# Substitutions in a minibinder against UPF0305 protein A994_04645

The target is UPF0305 protein A994_04645 from Methanobacteriales.

Target sequence: MLDKLKSMSIQGQTTKDQLLCVIKEDARKFNIDDIQQCSLQIQQEAECIHTSYKKEYIKAEIGFLIRIREVKDDNFCYDGQVDMDELNTAIDILEEQEKMVKDMEEMNPSLLQIYSIISLYTTFIKDEPIHQVGTLFPGGFTVKKEGSKYTCPVKDNNDDNPLALCPFCIAEQDEEV

Starting binder sequence: LKLKFEDVYDFTDAEEFVDFFNENGLDAKLLTVKELKGGRRIIYVDVGYYLLAFYIDEDDKLTELWILR

Computed backbone of the complex, before any changes:
């Protein structure tokens, strides 16, 4: 996926339909067994979560993961261009993340790849925050829609984290968190 | 990530979380502490691939641990 996206970026303007085509092609590489393995990793990671919130955490993470099916099934014809500066920023972030995860034995690379597909889809195709409105975060805070903008409780917390998707997410930091 | 809630249950200070992870061979750093009303706070720690958030309630108890992406 990233090699194709880099090639598109070098050639100039990219339409939403061209980007969706590349994203859908890569999404088709993941079958139900791949999703089940990623779900097992999410559940294993959740073992450290306190029992009072574990179920809701797992539900939210698996709910994000299964959006890969929404990507595969999106046959809508989108009008418009992709912001190439923002797309290039996202490509650079995702490429660095692939390099970092490549050497991590305990990490299922499919989970990162699926998250990358979904985050590009929400951001550049759907014009939505990476985490859906209503997604729960520590302390009972949520992703919100306020008029024409979105707010996220955790966006600015990732300023120094190279593995965060937040830098290219369309949501802004919730000023009250 | 080889972490259990019981490993950090009694921690309340950001240094305790960071020191624990570094003593266990992770490259951990404190990103920020978000202070909320009533002495509640959220401690954000980067441990490489994982961003962790620790919610400390009004009674200085760790009640939530999150893995963020």
């Amino acid at each position: 996926m990233l090699d194709k996206l880099k090639s598109m970026s070098i050639q100039g303007q990219t339409t939403k339909d061209q980007l969706l085509c590349v994203i859908k092609e890569d999404a088709r590489k993941f079958n139900i067994d791949d999703i089940q393995q990623c779900s097992l990793q999410i559940q294993q990671e959740a073992e450290c979560i306190h029992t009072s919130y574990k179920k809701e955490y797992i539900k939210a993470e698996i709910g994000f993961l299964i959006r890969i099916r929404e990507v595969k099934d999106d046959n809508f014809c989108y009008d418009g261009q992709v912001d190439m500066d923002e797309l290039n920023t996202a490509i650079d972030i995702l490429e660095e993340q692939e390099k970092m995860v490549k050497d991590m034995e305990e990490m299922n690379p499919s989970l990162l790849q699926i998250y990358s597909i979904i985050s590009l889809y929400t951001t550049f195709i759907k014009d939505e925050p990476i985490h859906q409105v209503g997604t729960l975060f520590p302390g009972g805070f949520t992703v919100k829609k306020e008029g024409s903008k979105y707010t996220c409780p955790v966006k600015d917390n990732n300023d120094d984290n190279p593995l965060a998707l937040c830098p290219f997410c369309i949501a802004e930091q919730d000023e009250e968190v | 990530l080889k972490l259990k809630f019981e490993d950090v249950y009694d921690f309340t200070d950001a240094e305790e979380f960071v020191d624990f992870f570094n003593e266990n061979g992770l490259d951990a750093k404190l990103l920020t502490v978000k202070e909320l009303k009533g002495g509640r706070r959220i401690i954000y720690v980067d441990v490489g691939y994982y961003l962790l958030a620790f919610y400390i309630d009004e009674d200085d108890k760790l009640t939530e641990l999150w893995i963020l992406r």

All structures and binding outcomes here are predicted by a model, not measured in an experiment.

## Trial 1: K29R

The starting binder is the first reference, and its Lys29, in strand 1, makes no consistent target contact. With K29R, the prediction is about level. Arginine hydrogen-bonds to the backbone of target Asp160, but binder Tyr50 loses contact with target Met107, possibly offsetting the gain. The reference is unchanged.

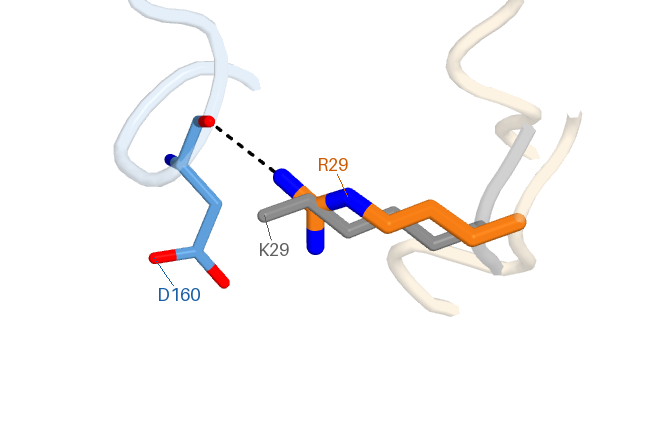
K29R beside target Asp160, with the old side chain gray, the new one orange and the target residue blue. These views use one predicted model apiece and draw its polar contacts as dashes; the text follows the consensus of the predictions, so the two can differ.

## Trial 2: I67A

Binder Ile67, in strand 4, lies against target Glu45 and Cys48, and its backbone hydrogen-bonds to target Tyr57. I67A comes out behind in the prediction and is dropped. The model cannot place this variant reliably, so its contacts are unknown. Alanine may leave too little nonpolar bulk to seat the strand.

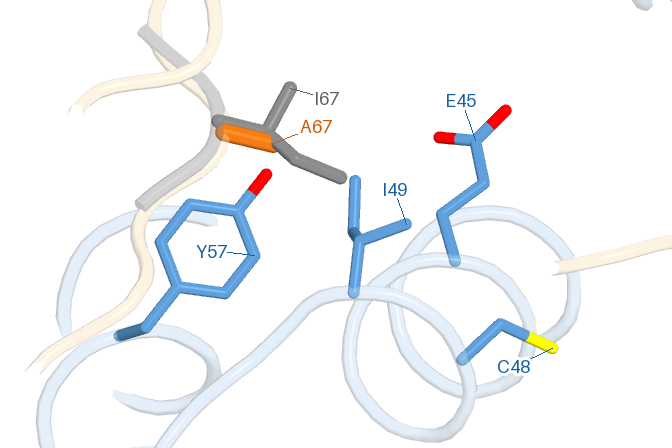
I67A with target Glu45, Cys48, Ile49 and Tyr57.

## Trial 3: L51Y/R69V

Binder Leu51, in strand 3, grazes target Asn158 and Asn161. The binder's terminal Arg69 forms salt bridges with target Glu45 and Glu61 and touches Tyr115. L51Y/R69V is expected to reduce affinity and is not kept. No dependable binding arrangement emerges. Valine cannot pair with the glutamates, a plausible cause, although the larger tyrosine could also contribute.

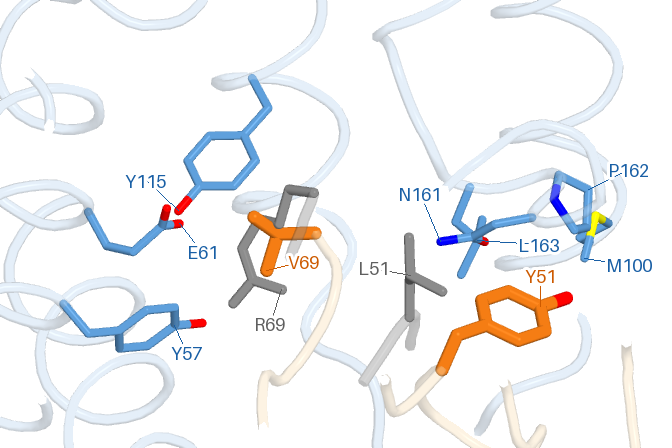
L51Y/R69V among target residues including Glu61, Tyr115 and Asn161.

## Trial 4: Y44I/E64Y

Binder Tyr44, in strand 2, touches target Val154 and hydrogen-bonds to Asn157. Binder Glu64, in strand 4, meets target Tyr53 and hydrogen-bonds to the Gly139 backbone. The prediction puts Y44I/E64Y behind the reference, which stays. The variant's placement is uncertain. Each substitution replaces a hydrogen-bonding side chain, and either could be responsible.

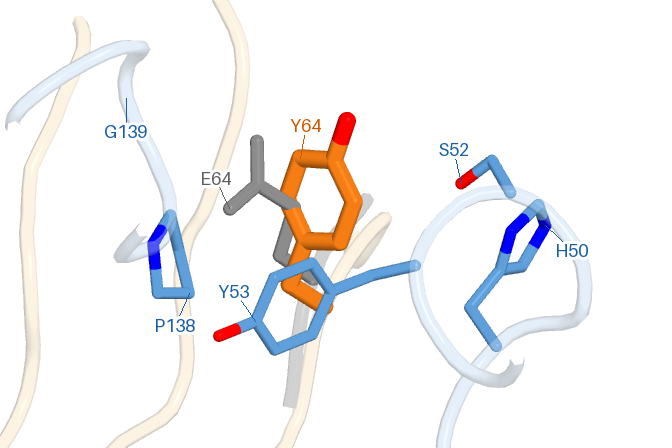
E64Y with target His50, Ser52, Tyr53, Pro138 and Gly139.

## Trial 5: F5V

F5V shrinks a binder loop residue that rests against target His50. Predicted affinity is essentially unchanged, and the reference keeps phenylalanine. Valine touches target Cys48 as well as His50, suggesting that this contact does not require an aromatic ring.

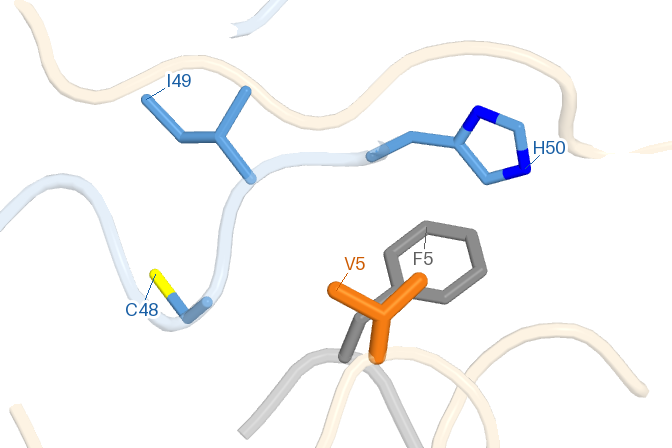
F5V beside target Cys48, Ile49 and His50.

## Trial 6: L65A

Binder Leu65, in strand 4, contacts target Cys48. L65A comes out about even in the prediction and is not adopted. Alanine only skims target Cys48, Ile49 and His50. Binder Leu1 replaces Leu3 against target Cys48, and binder Ile67 loses its backbone bond to target Tyr57. Bulk seems less important here than at binder position 67.

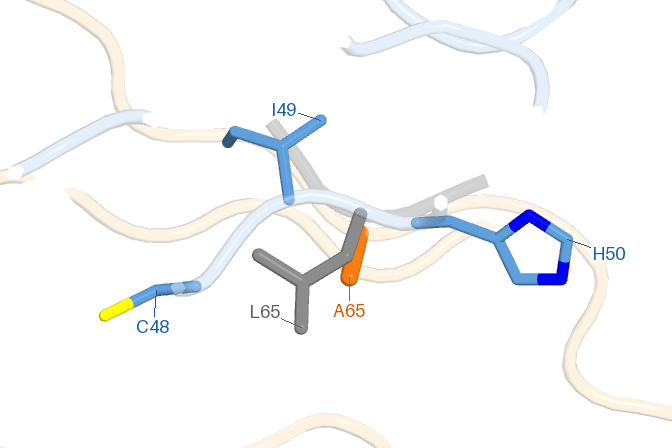
L65A with target Cys48, Ile49 and His50.

## Trial 7: D46R

D46R reverses the charge of a binder residue in strand 2 that just reaches target Asn161. It comes out ahead in the prediction and becomes the reference. Arginine lies against target Pro162, while target Asp160 gains a salt bridge from binder Lys29 and a contact from binder Leu31. Binder Tyr49 trades target Val101 and Met107 for Met100. This target loop is acidic, so replacing a negative charge with a positive one probably eases the approach.

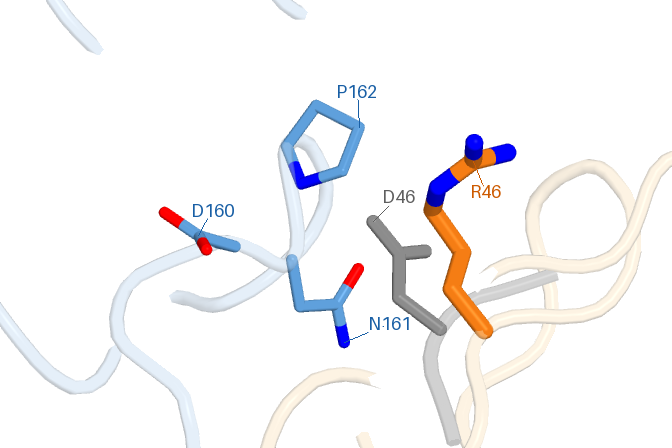
D46R beside target Asp160, Asn161 and Pro162.

## Trial 8: L31A/Y49S

Binder Leu31, in strand 1, touches target Asp160, and the binder's loop residue Tyr49 contacts target Met100, Met104 and Leu163. L31A/Y49S is expected to enhance affinity, and both substitutions carry forward. Alanine still reaches target Asp160, and serine retains Met104. Binder Leu68 gains a backbone hydrogen bond to target Asn161, although some packing against target Val154, Phe137 and Pro138 disappears. Smaller side chains may let the binder settle differently, but neither substitution is tested alone.

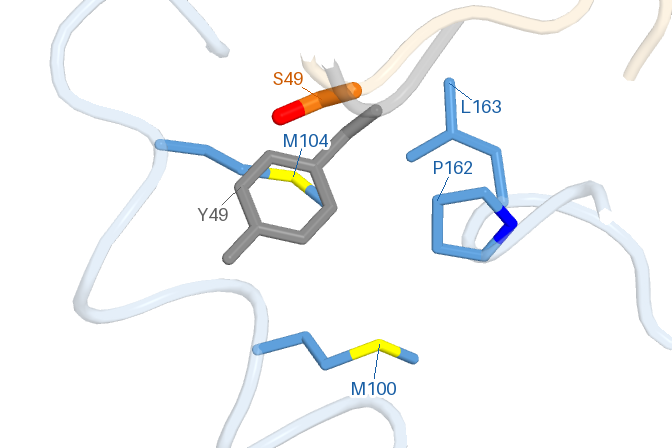
Y49S with target Met100, Met104, Pro162 and Leu163.

## Trial 9: F5V/A53E

Binder Phe5 rests on target His50, while binder Ala53, in strand 3, brushes target Pro138. F5V/A53E falls behind in the prediction and is discarded. Valine now meets target Cys48, and glutamate meets Pro138, while binder Leu3 and Ile42 lose those respective contacts. Because F5V was neutral on an earlier reference, suspicion falls on placing a charge against the nonpolar proline.

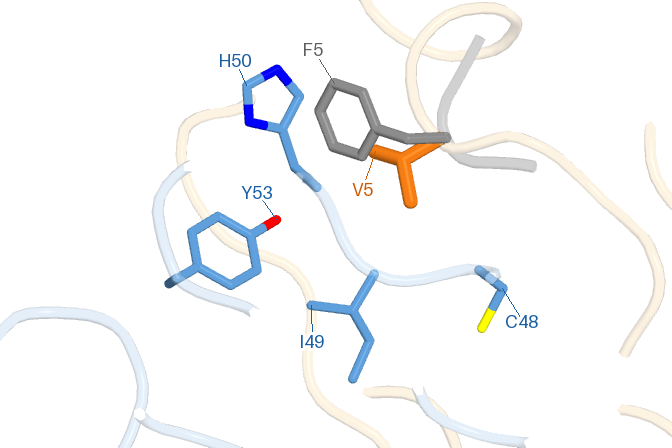
F5V with target Cys48, Ile49, His50 and Tyr53.

## Trial 10: K4F/Y50N

The binder's loop residue Lys4 grazes target Cys48. Binder Tyr50, in strand 3, hydrogen-bonds to target Glu45 and lies against Met107 and Leu163. Affinity is expected to drop with K4F/Y50N, so the reference stands. Neither new residue holds a target contact. Losing tyrosine's reach and hydroxyl is the likelier cause, though K4F cannot be excluded.

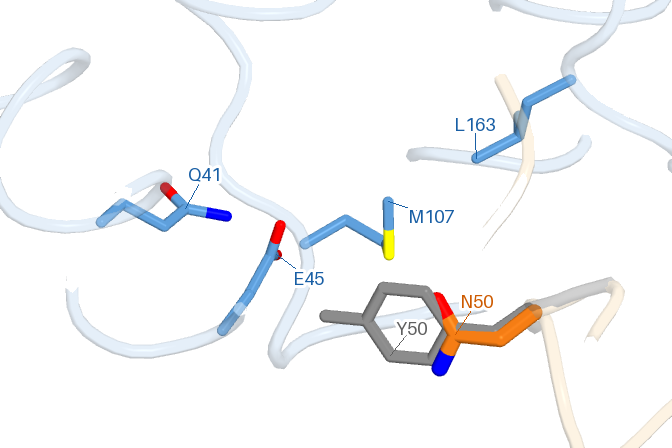
Y50N with target Gln41, Glu45, Met107 and Leu163.

## Trial 11: L51F/L65A

Binder Leu51 now contacts target Asn158 and Asn161, while binder Leu65 only skims target Cys48 and Ile49. L51F/L65A is roughly level in the prediction and is not kept. Phenylalanine adds target Asp160, and alanine remains peripheral. Binder Tyr50 loses its hydrogen bond to target Glu45 and its contact with Met107, so gains and losses may cancel.

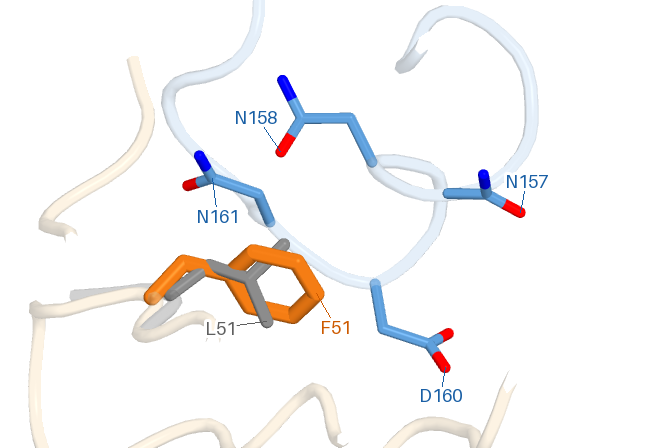
L51F beside target Asn157, Asn158, Asp160 and Asn161.

## Trial 12: L3F/T32K

The binder's loop residue Leu3 touches target Cys48, whereas binder Thr32, in strand 1, has no lasting target contact. The prediction places L3F/T32K ahead, making it the reference. Phenylalanine keeps the Cys48 contact, and lysine forms a salt bridge with target Asp159 and a hydrogen bond to the Asp156 backbone. Binder Leu65 and Leu68 also regain packing. Another positive charge plausibly suits the acidic loop, but phenylalanine may share the credit.

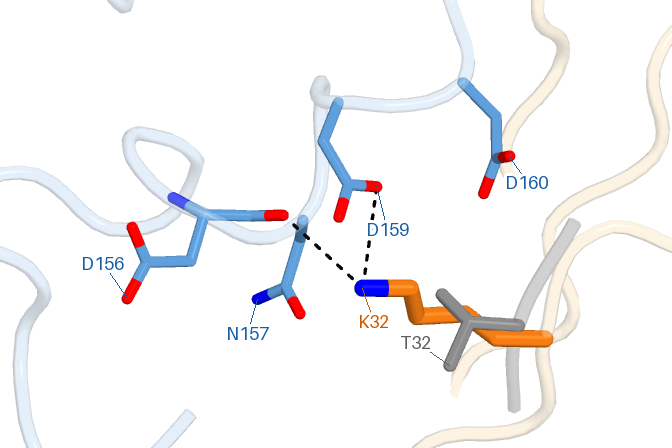
T32K with target Asp156, Asn157, Asp159 and Asp160.

## Trial 13: R46M

Binder Arg46 hydrogen-bonds to the backbone of target Asp160 and touches Pro162. R46M is expected to leave affinity about the same, and arginine stays. Methionine rests against target Asp160, which gains a salt bridge from binder Lys32. The benefit of D46R may therefore owe more to removing aspartate, or adding length, than to the positive charge itself.

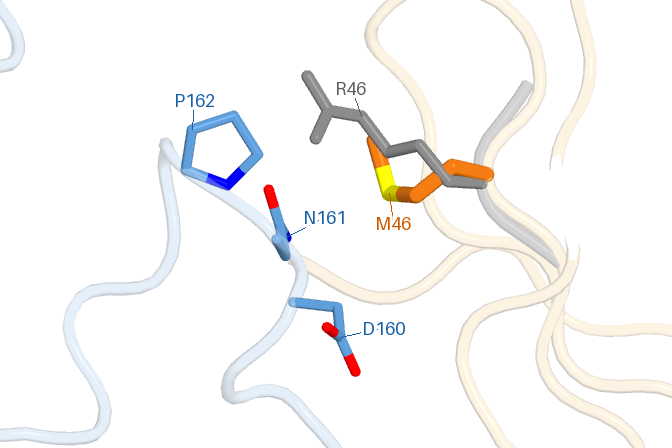
R46M beside target Asp160, Asn161 and Pro162.

## Trial 14: K4F/E64L

Binder Lys4 lightly contacts target Cys48, and binder Glu64 touches target Pro138 while hydrogen-bonding to the Gly139 backbone. K4F/E64L comes out far behind in the prediction and is dropped. The binder shifts, bringing leucine against target Cys48 and Ile49, with a backbone bond to His50. The new phenylalanine finds no stable partner, and binder Phe3 and Phe5 lose their hold on that same target loop. Glutamate's hydrogen bond may help align strand 4, although K4F again confounds the comparison.

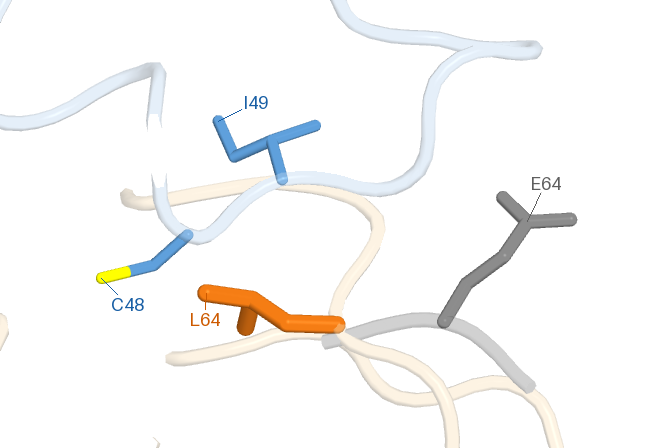
E64L with target Cys48 and Ile49, the old binder overlaid on the new pose.

## Trial 15: Y55D/W66R

Binder Tyr55, in strand 3, covers target Pro138 and Gly139. Binder Trp66, in strand 4, sits among target Tyr57, Leu136, Phe137 and Pro138. Y55D/W66R is expected to reduce affinity greatly and is rejected. Aspartate scarcely reaches the target, and arginine retains only Pro138. Binder Arg46 and Glu64 also lose their bonds to the target backbone. Charged groups probably suit this nonpolar patch poorly, though their separate costs are unknown.

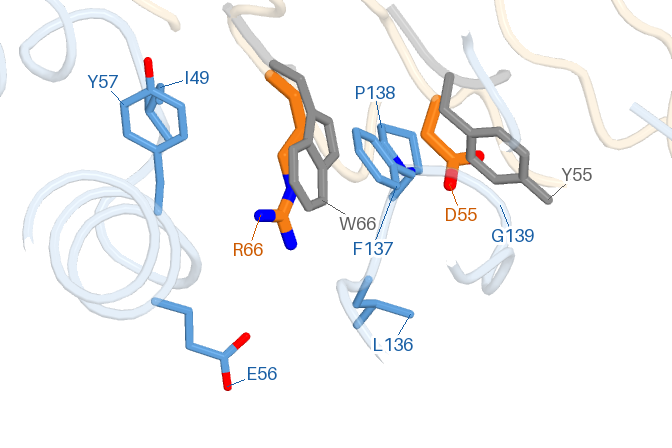
Y55D/W66R among target residues including Tyr57, Leu136, Phe137, Pro138 and Gly139.

## Trial 16: T63I

Binder Thr63, in strand 4, makes only glancing contact with target Tyr53. The prediction shows little change for T63I, and threonine stays. Isoleucine is equally peripheral, while binder Glu64 trades target Pro138 for Tyr53. This position probably lies too near the edge to matter much.

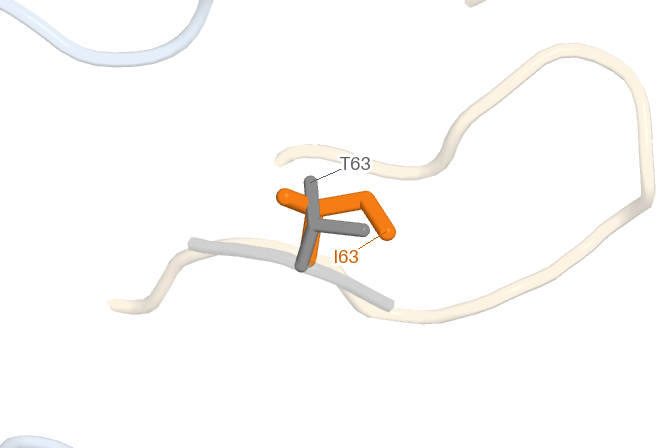
T63I, with no target residue close enough to be drawn.

## Trial 17: I67V

Binder Ile67 touches target Glu45 and bonds through its backbone to target Tyr57. I67V comes out about even in the prediction and is not adopted. Valine keeps the backbone bond but loses the Glu45 contact, and binder Leu68 leaves target Val154. Given the earlier cost of alanine, a branched nonpolar side chain may suffice, perhaps because valine, like isoleucine, favors a strand conformation.

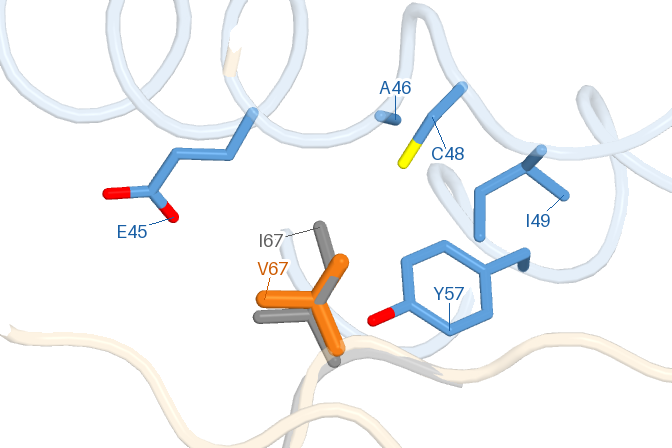
I67V with target Glu45, Ala46, Cys48, Ile49 and Tyr57.

## Trial 18: A31S/I42L

Binder Ala31 contacts target Asp160, and binder Ile42, in strand 2, now only brushes target Pro138 and Val177. A31S/I42L is expected to enhance affinity and becomes the reference. Serine stays against Asp160, and leucine settles onto Pro138. Target Asn157 gains a contact from binder Lys32 and a hydrogen bond from binder Tyr44, while the backbone of binder Arg69 bonds to target His131. Leucine's shape may fit the proline better, or serine may suit the polar loop, but the trial does not separate them.

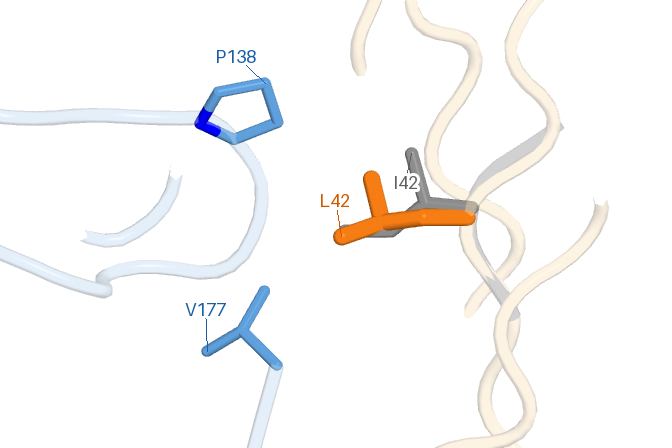
I42L beside target Pro138 and Val177.

## The resulting design

The best design carries L3F/L31S/T32K/I42L/D46R/Y49S relative to the start. It comes out far ahead of the start in the prediction, with a confidently modelled interface.

Final binder sequence: LKFKFEDVYDFTDAEEFVDFFNENGLDAKLSKVKELKGGRRLIYVRVGSYLLAFYIDEDDKLTELWILR

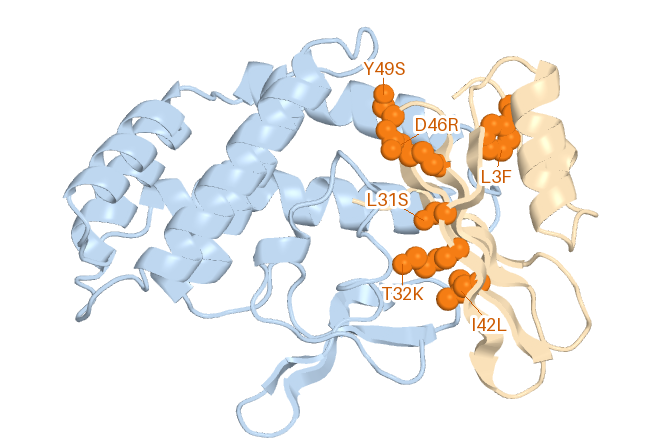
The whole final complex, with the target pale blue, the binder pale orange and side chains that differ from the start as orange spheres.

## What this target wants from a binder

The predictions favor nonpolar cover for the target patch around Tyr57, Phe137 and Pro138, supplied by binder Trp66, Tyr55 and Leu42, along with isoleucine or valine at binder position 67. They also favor keeping specific polar partners: binder Glu64 for the target Gly139 backbone, binder Tyr50 for target Glu45, binder Arg69 for target Glu45 and Glu61, and binder Tyr44 for target Asn157. Most of these preferences are inferred from paired substitutions.

Facing the target's acidic loop from Asp156 to Asp160, the favored binder has lysine at 32, a small residue at 31 and a long, non-acidic side chain at 46. It also carries phenylalanine at 3 and serine at 49, whose individual contributions are unresolved. Binder positions 5, 63 and 65 tolerate the single substitutions tried.

The predictions argue against aspartate at binder position 46, alanine at 67, charged replacements at 53, 55 and 66 over the nonpolar patch, and removing the polar partners that appear to hold the binder in place.